# Designing a minibinder against a thioredoxin family protein

The target was a thioredoxin family protein from Alphaproteobacteria.

Target sequence: MQRRLFLATMAAVPFVIQFATTGAIAAERRTFDAVSFKTAQERGARILVDISATWCPTCMVQKLIIDSFAEQPANSDLVIFAVDFDSQKPVVRQFGAQSQSTLIAFRGKTETGRSVGDTNPGSIASLVQSTVTK

Starting minibinder sequence: QSITYNVAGFWNKLKGKWVLNAKAKRDGIEIKMEAEFDPKTGTLTVKKVSSSATEKERENMIEAIRMAVKENPNAKVIIATYRLQQ

The two are predicted to dock like this:
Amino acid sequence: MQRRLFLATMAAVPFVIQFATTGAIAAERRTFDAVSFKTAQERGARILVDISATWCPTCMVQKLIIDSFAEQPANSDLVIFAVDFDSQKPVVRQFGAQSQSTLIAFRGKTETGRSVGDTNPGSIASLVQSTVTK
Amino acid sequence: QSITYNVAGFWNKLKGKWVLNAKAKRDGIEIKMEAEFDPKTGTLTVKKVSSSATEKERENMIEAIRMAVKENPNAKVIIATYRLQQ
Repeated sequence: MQRRLFLATMAAVPFVIQFATTGAIAAERRTFDAVSFKTAQERGARILVDISATWCPTCMVQKLIIDSFAEQPANSDLVIFAVDFDSQKPVVRQFGAQSQSTLIAFRGKTETGRSVGDTNPGSIASLVQSTVTK
Repeated sequence: QSITYNVAGFWNKLKGKWVLNAKAKRDGIEIKMEAEFDPKTGTLTVKKVSSSATEKERENMIEAIRMAVKENPNAKVIIATYRLQQ
């Protein structure tokens, strides 16, 4: 049975499959590094700290939501620091976090909010927006 | 020889689309796919897929995403798990 017969069978389902090239300007996501984080804070940057684990369903949903907001032009100046909950324990302790799925927002040196386990797009948007306001 | 596929997704109200990912692990290797689904057109747009994924694994991630969307028509958030044959 040829692979194209499987594709024809899939075409009877209401899905049309295509591949996209991503080229939009978006907020930068980077692995947490203490020097880079301190530099971002010193310049007054909008910061979101994303403390996550690889096999965490809540974290998977959070990342999808955060990245969708990061693609918006209004958020192109947001810097996202990824902290691995399992391999970066000293960093997790530094932020006073106790679990994966923790999101922490900063405007420069000032923490503007945090959440644990939140998968609601509206409340995550509010957390991201808090980096703009005082 | 089946492996487990995890699907996460949310309804992006601004785009009018589902935003989803699928992940699986085999032999210590993680494979993943990121996609968007437009229910008005029936179009699934694959944004990223692991280069190490086989053609069958790419097909299975698409099938897992399709099942997750079909089974959760009114949800705002999807978390689903499927075992599919390699």

All structures and outcomes described here were predicted by computer, not measured in an experiment.

1. The first mutant made the change L14→I in a binder loop, where the leucine rested against target Q72. The swap was predicted to be harmless, but with no advantage it was not kept. Isoleucine only grazed Q72, while elsewhere binder I62 picked up a contact with target F15. The exact shape of this loop side chain appeared to matter little.

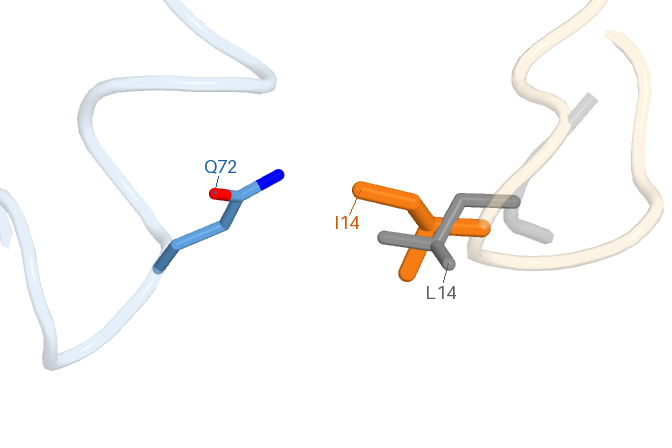
The L14→I change beside target Q72, with the old side chain in gray, the new one in orange and the target in blue. The close-ups each come from a single predicted structure, whose polar contacts are dashed; a bond that most other predictions lack is treated as absent in the text.

2. Next came G9→E and L20→V, on the binder's first and second strands. Both original residues brushed target L64, and the glycine also lay near target V61. Predicted affinity decreased sharply, and the starting design stayed in place. No reliable bound arrangement emerged, so there were no new contacts to inspect. A charged glutamate near hydrophobic target residues may have been costly, or either change may have disturbed the binder's own sheet.

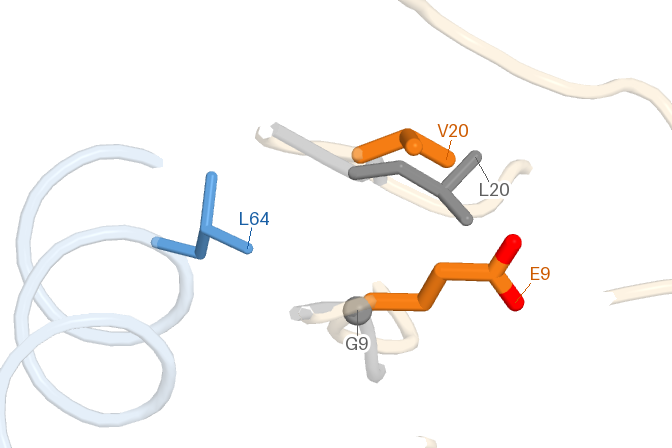
G9→E and L20→V near target L64, with the mutant laid onto the earlier design's pose.

3. T43→F and L44→I altered neighbors on the binder's fourth strand. T43 lay against target V16 and Q18, and L44 paired with the same residues through backbone hydrogen bonds. Predicted affinity was essentially unchanged, and the pair was not kept. The binder shifted, and neither new residue held a consistent contact with the target. Nearby backbone bonds from binder G42 to target V16 and from binder V46 to target Q18 also disappeared, while binder N21 gained a contact with target M60. Losing so much strand pairing at no net cost suggested that this stretch near the target's N-terminus contributed little.

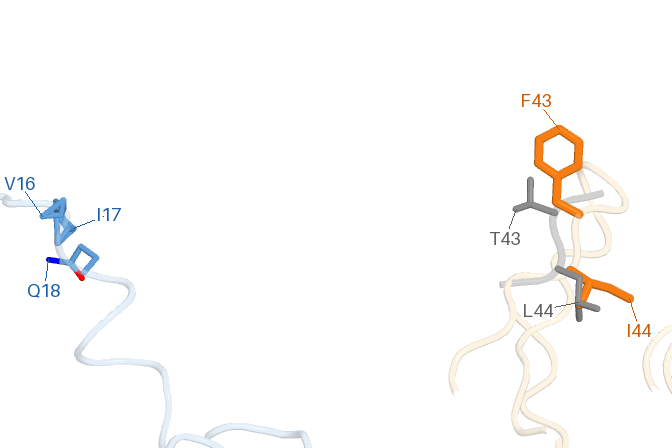
T43→F and L44→I with target V16, I17 and Q18.

4. This mutant combined G9→Y with F10→M on the binder's first strand. G9 had only glancing contact with target V61 and L64, whereas F10 nestled among target L64, I65, S68 and P121. The pair was predicted to be very harmful and was dropped. The binder could no longer be placed on the target with any certainty. Flexible methionine may have been a poor substitute for a flat ring, and tyrosine may have crowded a spot that previously held no side chain, but the two effects could not be separated.

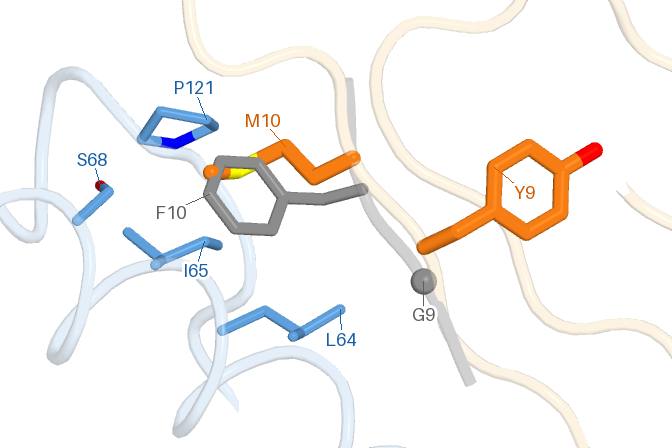
G9→Y and F10→M with target L64, I65, S68 and P121.

5. The single change F10→D put an aspartate in place of the binder ring that touched target L64, I65, S68 and P121. It was predicted to destabilize the complex severely, leaving the starting sequence as the best design so far. Again no dependable binding pose was found, and this time position 10 alone was responsible. The likely reason was that a short, charged side chain could neither cover this largely hydrophobic patch nor make up for the water it would have to shed there.

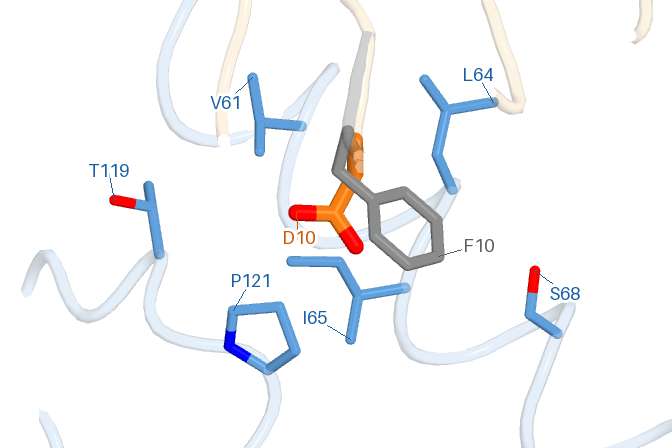
F10→D laid onto the earlier design's pose, among target V61, L64, I65, S68, T119 and P121.

6. V19→Q and I79→M changed the binder's second and fifth strands. V19 sat against target L64, and I79 against target P57 and V61. Predicted affinity increased, and both changes were carried forward. M79 kept the isoleucine's partners, while Q19 only skimmed target L64, S68 and E71. Binder N21 now leaned on target M60 and hydrogen bonded to its backbone, and binder F37 and G42 lost contacts with target F15 and V16, respectively. The longer, unbranched methionine may have settled more comfortably against the target helix, although the gain could have come from either change.

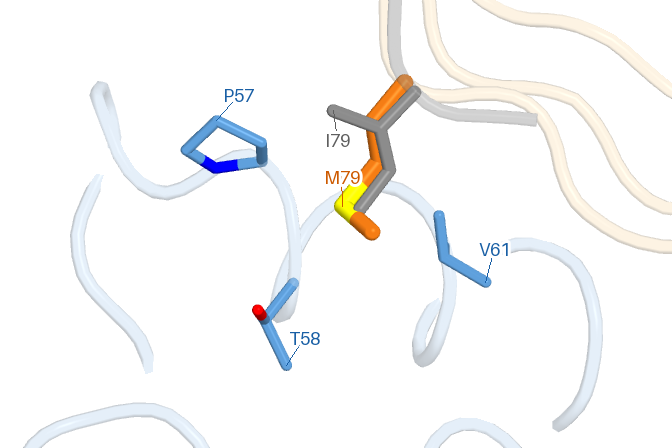
I79→M with target P57, T58 and V61.

7. The next mutant shortened two binder side chains through E34→D and I62→V. E34, on the third strand, formed a salt bridge with target K63, while I62, in the helix, by now had no regular partner on the target. The combination was expected to hurt and was set aside. Neither new residue made a lasting target contact, the pose moved, and binder N21 lost its hydrogen bond to target M60. Aspartate carries the same charge as glutamate but is one carbon shorter, so insufficient reach was a plausible cause. An effect of the valine could not be excluded.

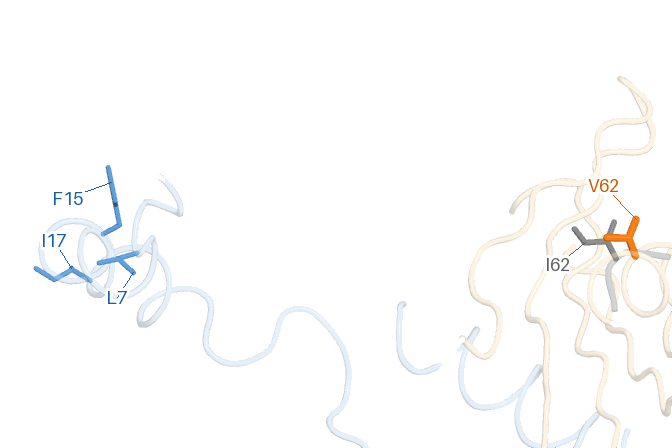
I62→V with target L7, F15 and I17.

8. L44→Y and I62→A enlarged a residue on the binder's fourth strand and trimmed one in its helix. Neither position consistently touched the target in the best design so far. The pair was predicted to be harmless, with no gain, and was not adopted. Both new residues also stayed out of regular contact. Elsewhere, binder L14 met target Q72 and binder V77 met target P121, while the binder lost the N21 hydrogen bond to target M60, the K23 contact with target W55 and the E34 salt bridge to target K63. These gains and losses may have roughly cancelled.

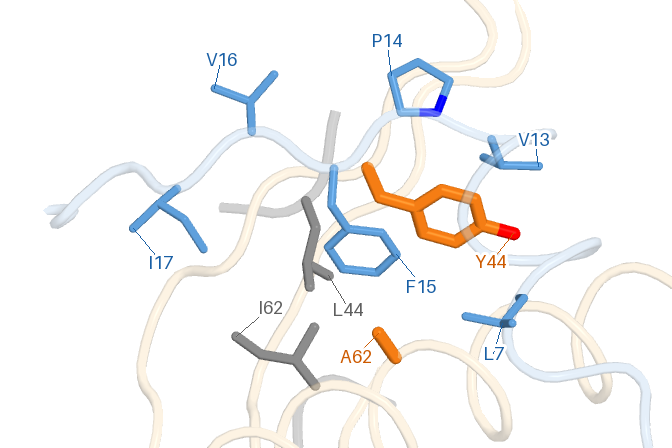
L44→Y and I62→A with target L7 and the stretch from V13 to I17.

9. N21→D replaced an amide with an acid of nearly the same shape on the binder's second strand. The asparagine had touched target M60 and L64 and hydrogen bonded to the M60 backbone. Predicted affinity decreased, so the change was not kept. The binder took up a different pose, in which D21 lay against target P57 and hydrogen bonded to both the side chain and backbone of target T58. A negative charge was probably unwelcome beside the nonpolar M60 and L64, and the new hydrogen bonds did not appear to make up for leaving that site.

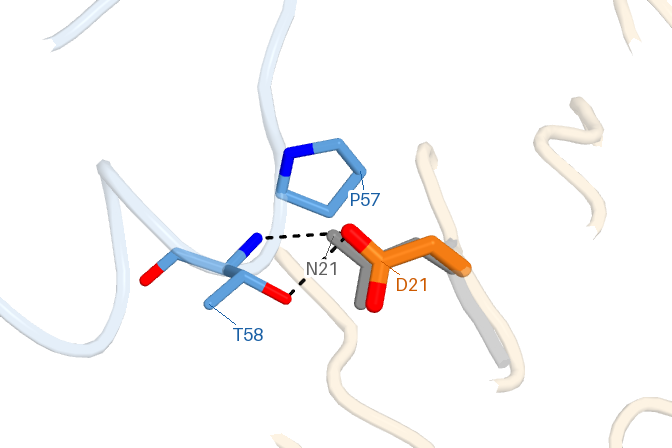
N21→D near target P57 and T58, with the old binder laid onto the new pose.

10. E34→Y was paired with M79→Q. Binder E34 supplied the salt bridge to target K63, and binder M79 covered target P57 and V61. Together the changes were expected to hurt badly, and they were discarded. The prediction gave no trustworthy complex. Glutamine is close to methionine in length but has a polar tip, which may have suited proline and valine poorly. This mutant alone could not distinguish that effect from the replacement of the glutamate.

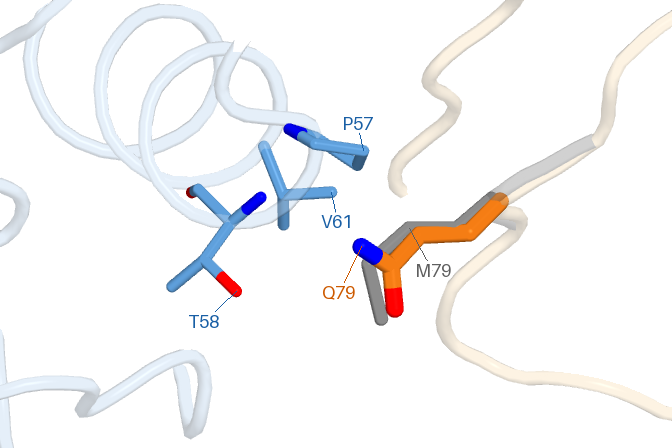
M79→Q laid onto the earlier design's pose, beside target P57, T58 and V61.

11. T43→K on the binder's fourth strand came with I65→M in the binder's helix. Neither original residue had a persistent contact with the target. The pair was predicted to be helpful, and this mutant became the best design so far. K43 and M65 made no persistent contacts either, but the pose shifted, bringing binder L14 against target Q72 and binder V77 against target P121. Direct contacts at the changed positions did not explain the gain. An indirect effect on the binder's shape or seating was possible, with no way to assign it to one change.

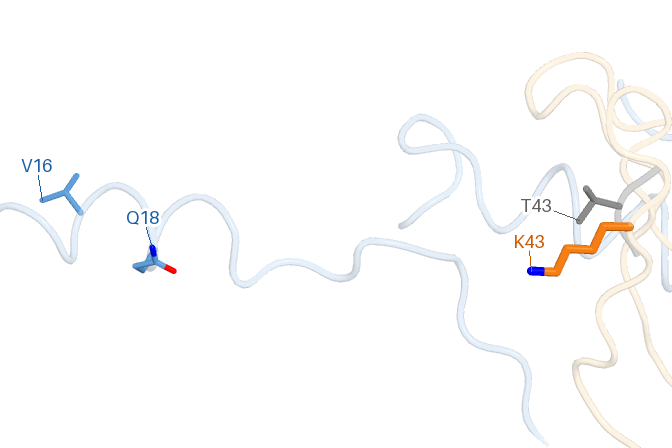
T43→K with target V16 and Q18.

12. N21→L placed a leucine at the binder position that touched target M60 and L64 and hydrogen bonded to the M60 backbone. The change was predicted to stabilize the complex and was carried forward. Leucine could not form that hydrogen bond, but it remained in contact with both M60 and L64. Taken with the aspartate result, this suggested that a nonpolar surface against these side chains was worth more than the polar bond. A hydrogen bond at an interface often yields little net benefit, because both partners first give up bonds to water.

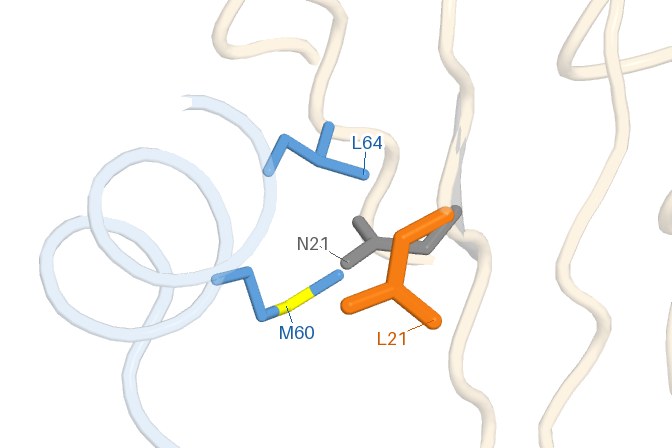
N21→L with target M60 and L64.

13. K23→W lay two positions along the same binder strand. The lysine stretched across target W55 and M60 and hydrogen bonded to the backbone of target T54. Predicted affinity decreased steeply, and the lysine was retained. Tryptophan touched target P57 and M60 but gave up T54 and W55. The losses spread to binder N6, which left target W55 and M60, and to binder E30, which lost its hydrogen bond to target T54. Lysine's slim carbon chain and hydrogen-bonding tip seemed to fit this spot in a way that a broad, rigid ring could not.

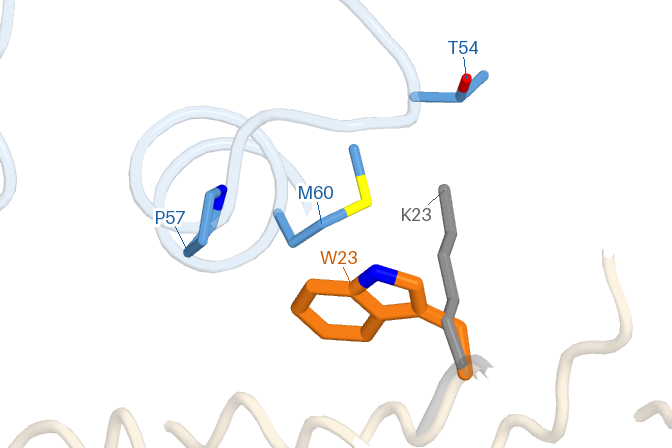
K23→W near target T54, P57 and M60, with the old binder laid onto the new pose.

14. E55→S removed a negative charge from the binder's helix, at a position with no stable contact with the target. The change was expected neither to help nor to hurt, and it was not kept. Serine found no target partner either, so the position was probably too far from the interface for its size or charge to count.

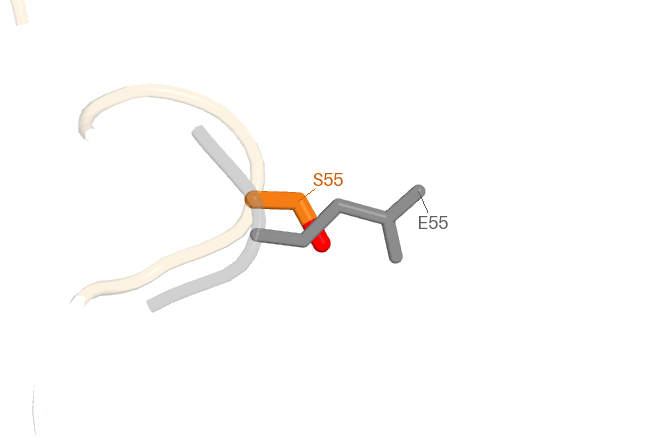
E55→S on the binder, with no target residue close enough to be drawn.

15. This mutant joined L21→I to E34→D. Binder L21 rested on target M60 and L64, and binder E34 paired with target K63. The changes were predicted to be harmful and were left behind. Isoleucine still reached M60 and L64, but aspartate lost hold of K63, and binder E30 came away from target T54. Both mutants containing E34→D had now fared worse, consistent with aspartate being too short. Each carried a second change, however, and here the different branching of isoleucine may also have contributed.

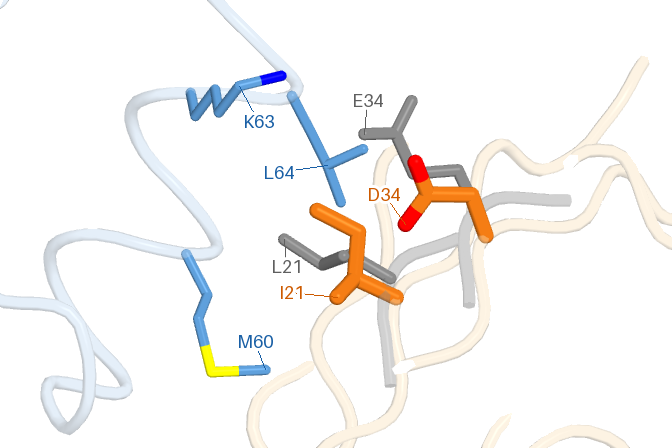
L21→I and E34→D with target M60, K63 and L64.

16. E34→Y was then tested alone, replacing the binder glutamate that formed the salt bridge with target K63. Predicted affinity held about level, and the best design so far kept its glutamate. Tyrosine hydrogen bonded to K63 and lay against target L64, although binder E30 lost its contacts with target T54. A negative charge thus seemed dispensable at position 34 when a long side chain offered other interactions. The result also pointed to M79→Q as the likelier problem in mutant 10, though the surrounding design had changed since then.

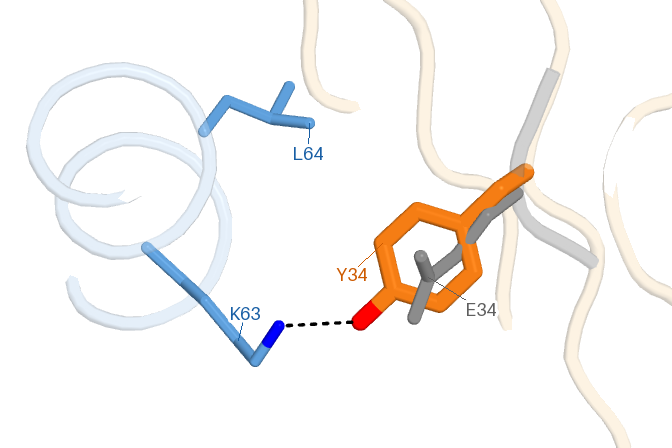
E34→Y with target K63 and L64.

17. T4→D added a negative charge early in the binder's first strand, where threonine made only faint contact with target W55. The change was predicted to be harmless but offered no improvement and was not adopted. Aspartate remained just as loosely associated with W55. At the rim of the interface, the charge could probably stay surrounded by water, unlike an aspartate at binder position 10.

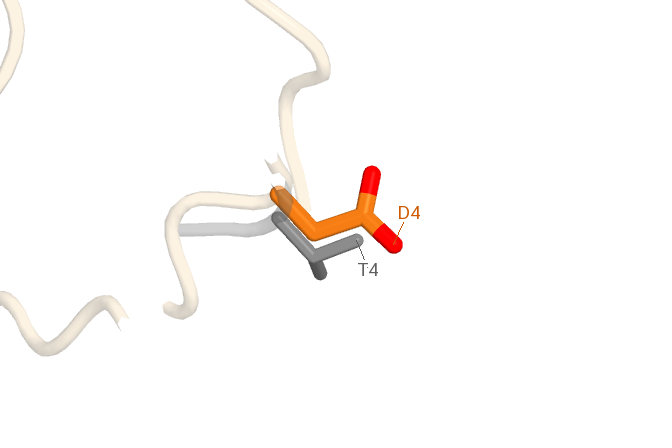
T4→D on the binder, with no target residue near enough to be shown.

18. F10→I and A24→W made one binder side chain smaller and another much larger. F10 sat among target L64, I65, S68 and P121, while A24, on the second strand, just grazed target W55. The pair was predicted to destabilize the complex and was not kept. I10 held on to L64 and I65 but lost S68 and P121. W24 settled against W55, yet binder K23 lost its own contact with that residue, binder L14 left target Q72, and binder E30 lost its hydrogen bond to target T54. Isoleucine may have been too small for the patch, and tryptophan may have displaced useful contacts in making its own.

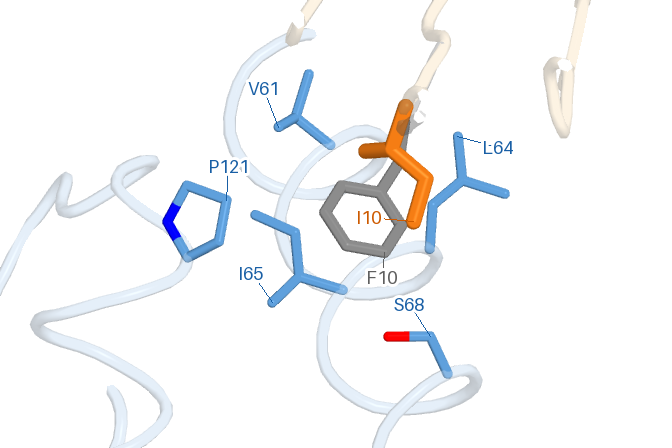
F10→I with target V61, L64, I65, S68 and P121.

The best design overall was mutant 12, which carried V19→Q, N21→L, T43→K, I65→M and I79→M. Its predicted affinity was far higher than that of the starting design, and its interface was modelled with confidence.

Final minibinder sequence: QSITYNVAGFWNKLKGKWQLLAKAKRDGIEIKMEAEFDPKTGKLTVKKVSSSATEKERENMIEAMRMAVKENPNAKVIMATYRLQQ

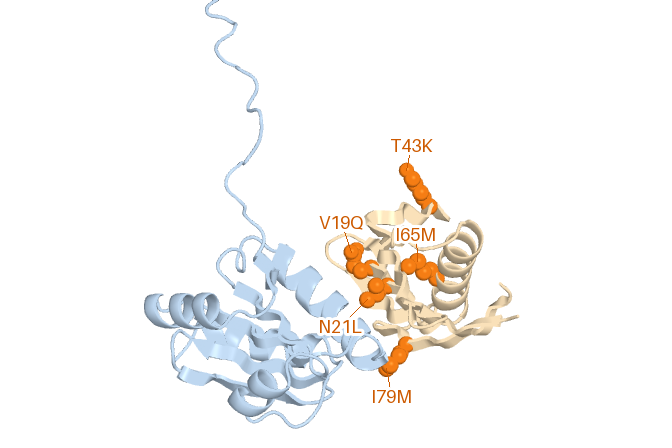
The whole final complex, with the target in pale blue, the binder in pale orange and the side chains that differ from the start as orange spheres.

The predictions favored a binder sheet that laid nonpolar side chains over target P57, M60, V61, L64, I65 and P121. Binder position 10 did best with phenylalanine, whose ring spanned target L64, I65, S68 and P121. Position 21 preferred leucine against target M60 and L64, the only gain traced to a single change. Binder A8, V77 and M79 completed the hydrophobic surface, although methionine was introduced only alongside another change and the other two were never varied.

Around that center, the predictions favored long side chains with polar ends. Binder K23 lay along target W55 and M60 while reaching the T54 backbone, and either glutamate or tyrosine at binder position 34 could engage target K63. Binder K15 and E30 added polar contacts with target E71 and T54, respectively, but their value went untested. Binder positions 4, 14, 44 and 55 tolerated the changes tried, and strand pairing near the target's N-terminus appeared unnecessary. The clearest things to avoid were aspartate at binder position 10 or 21 and a bulky ring at 23. Paired changes also argued, less firmly, against replacing G9 with a large residue, giving up the ring at 10, shortening position 34 or making position 79 polar.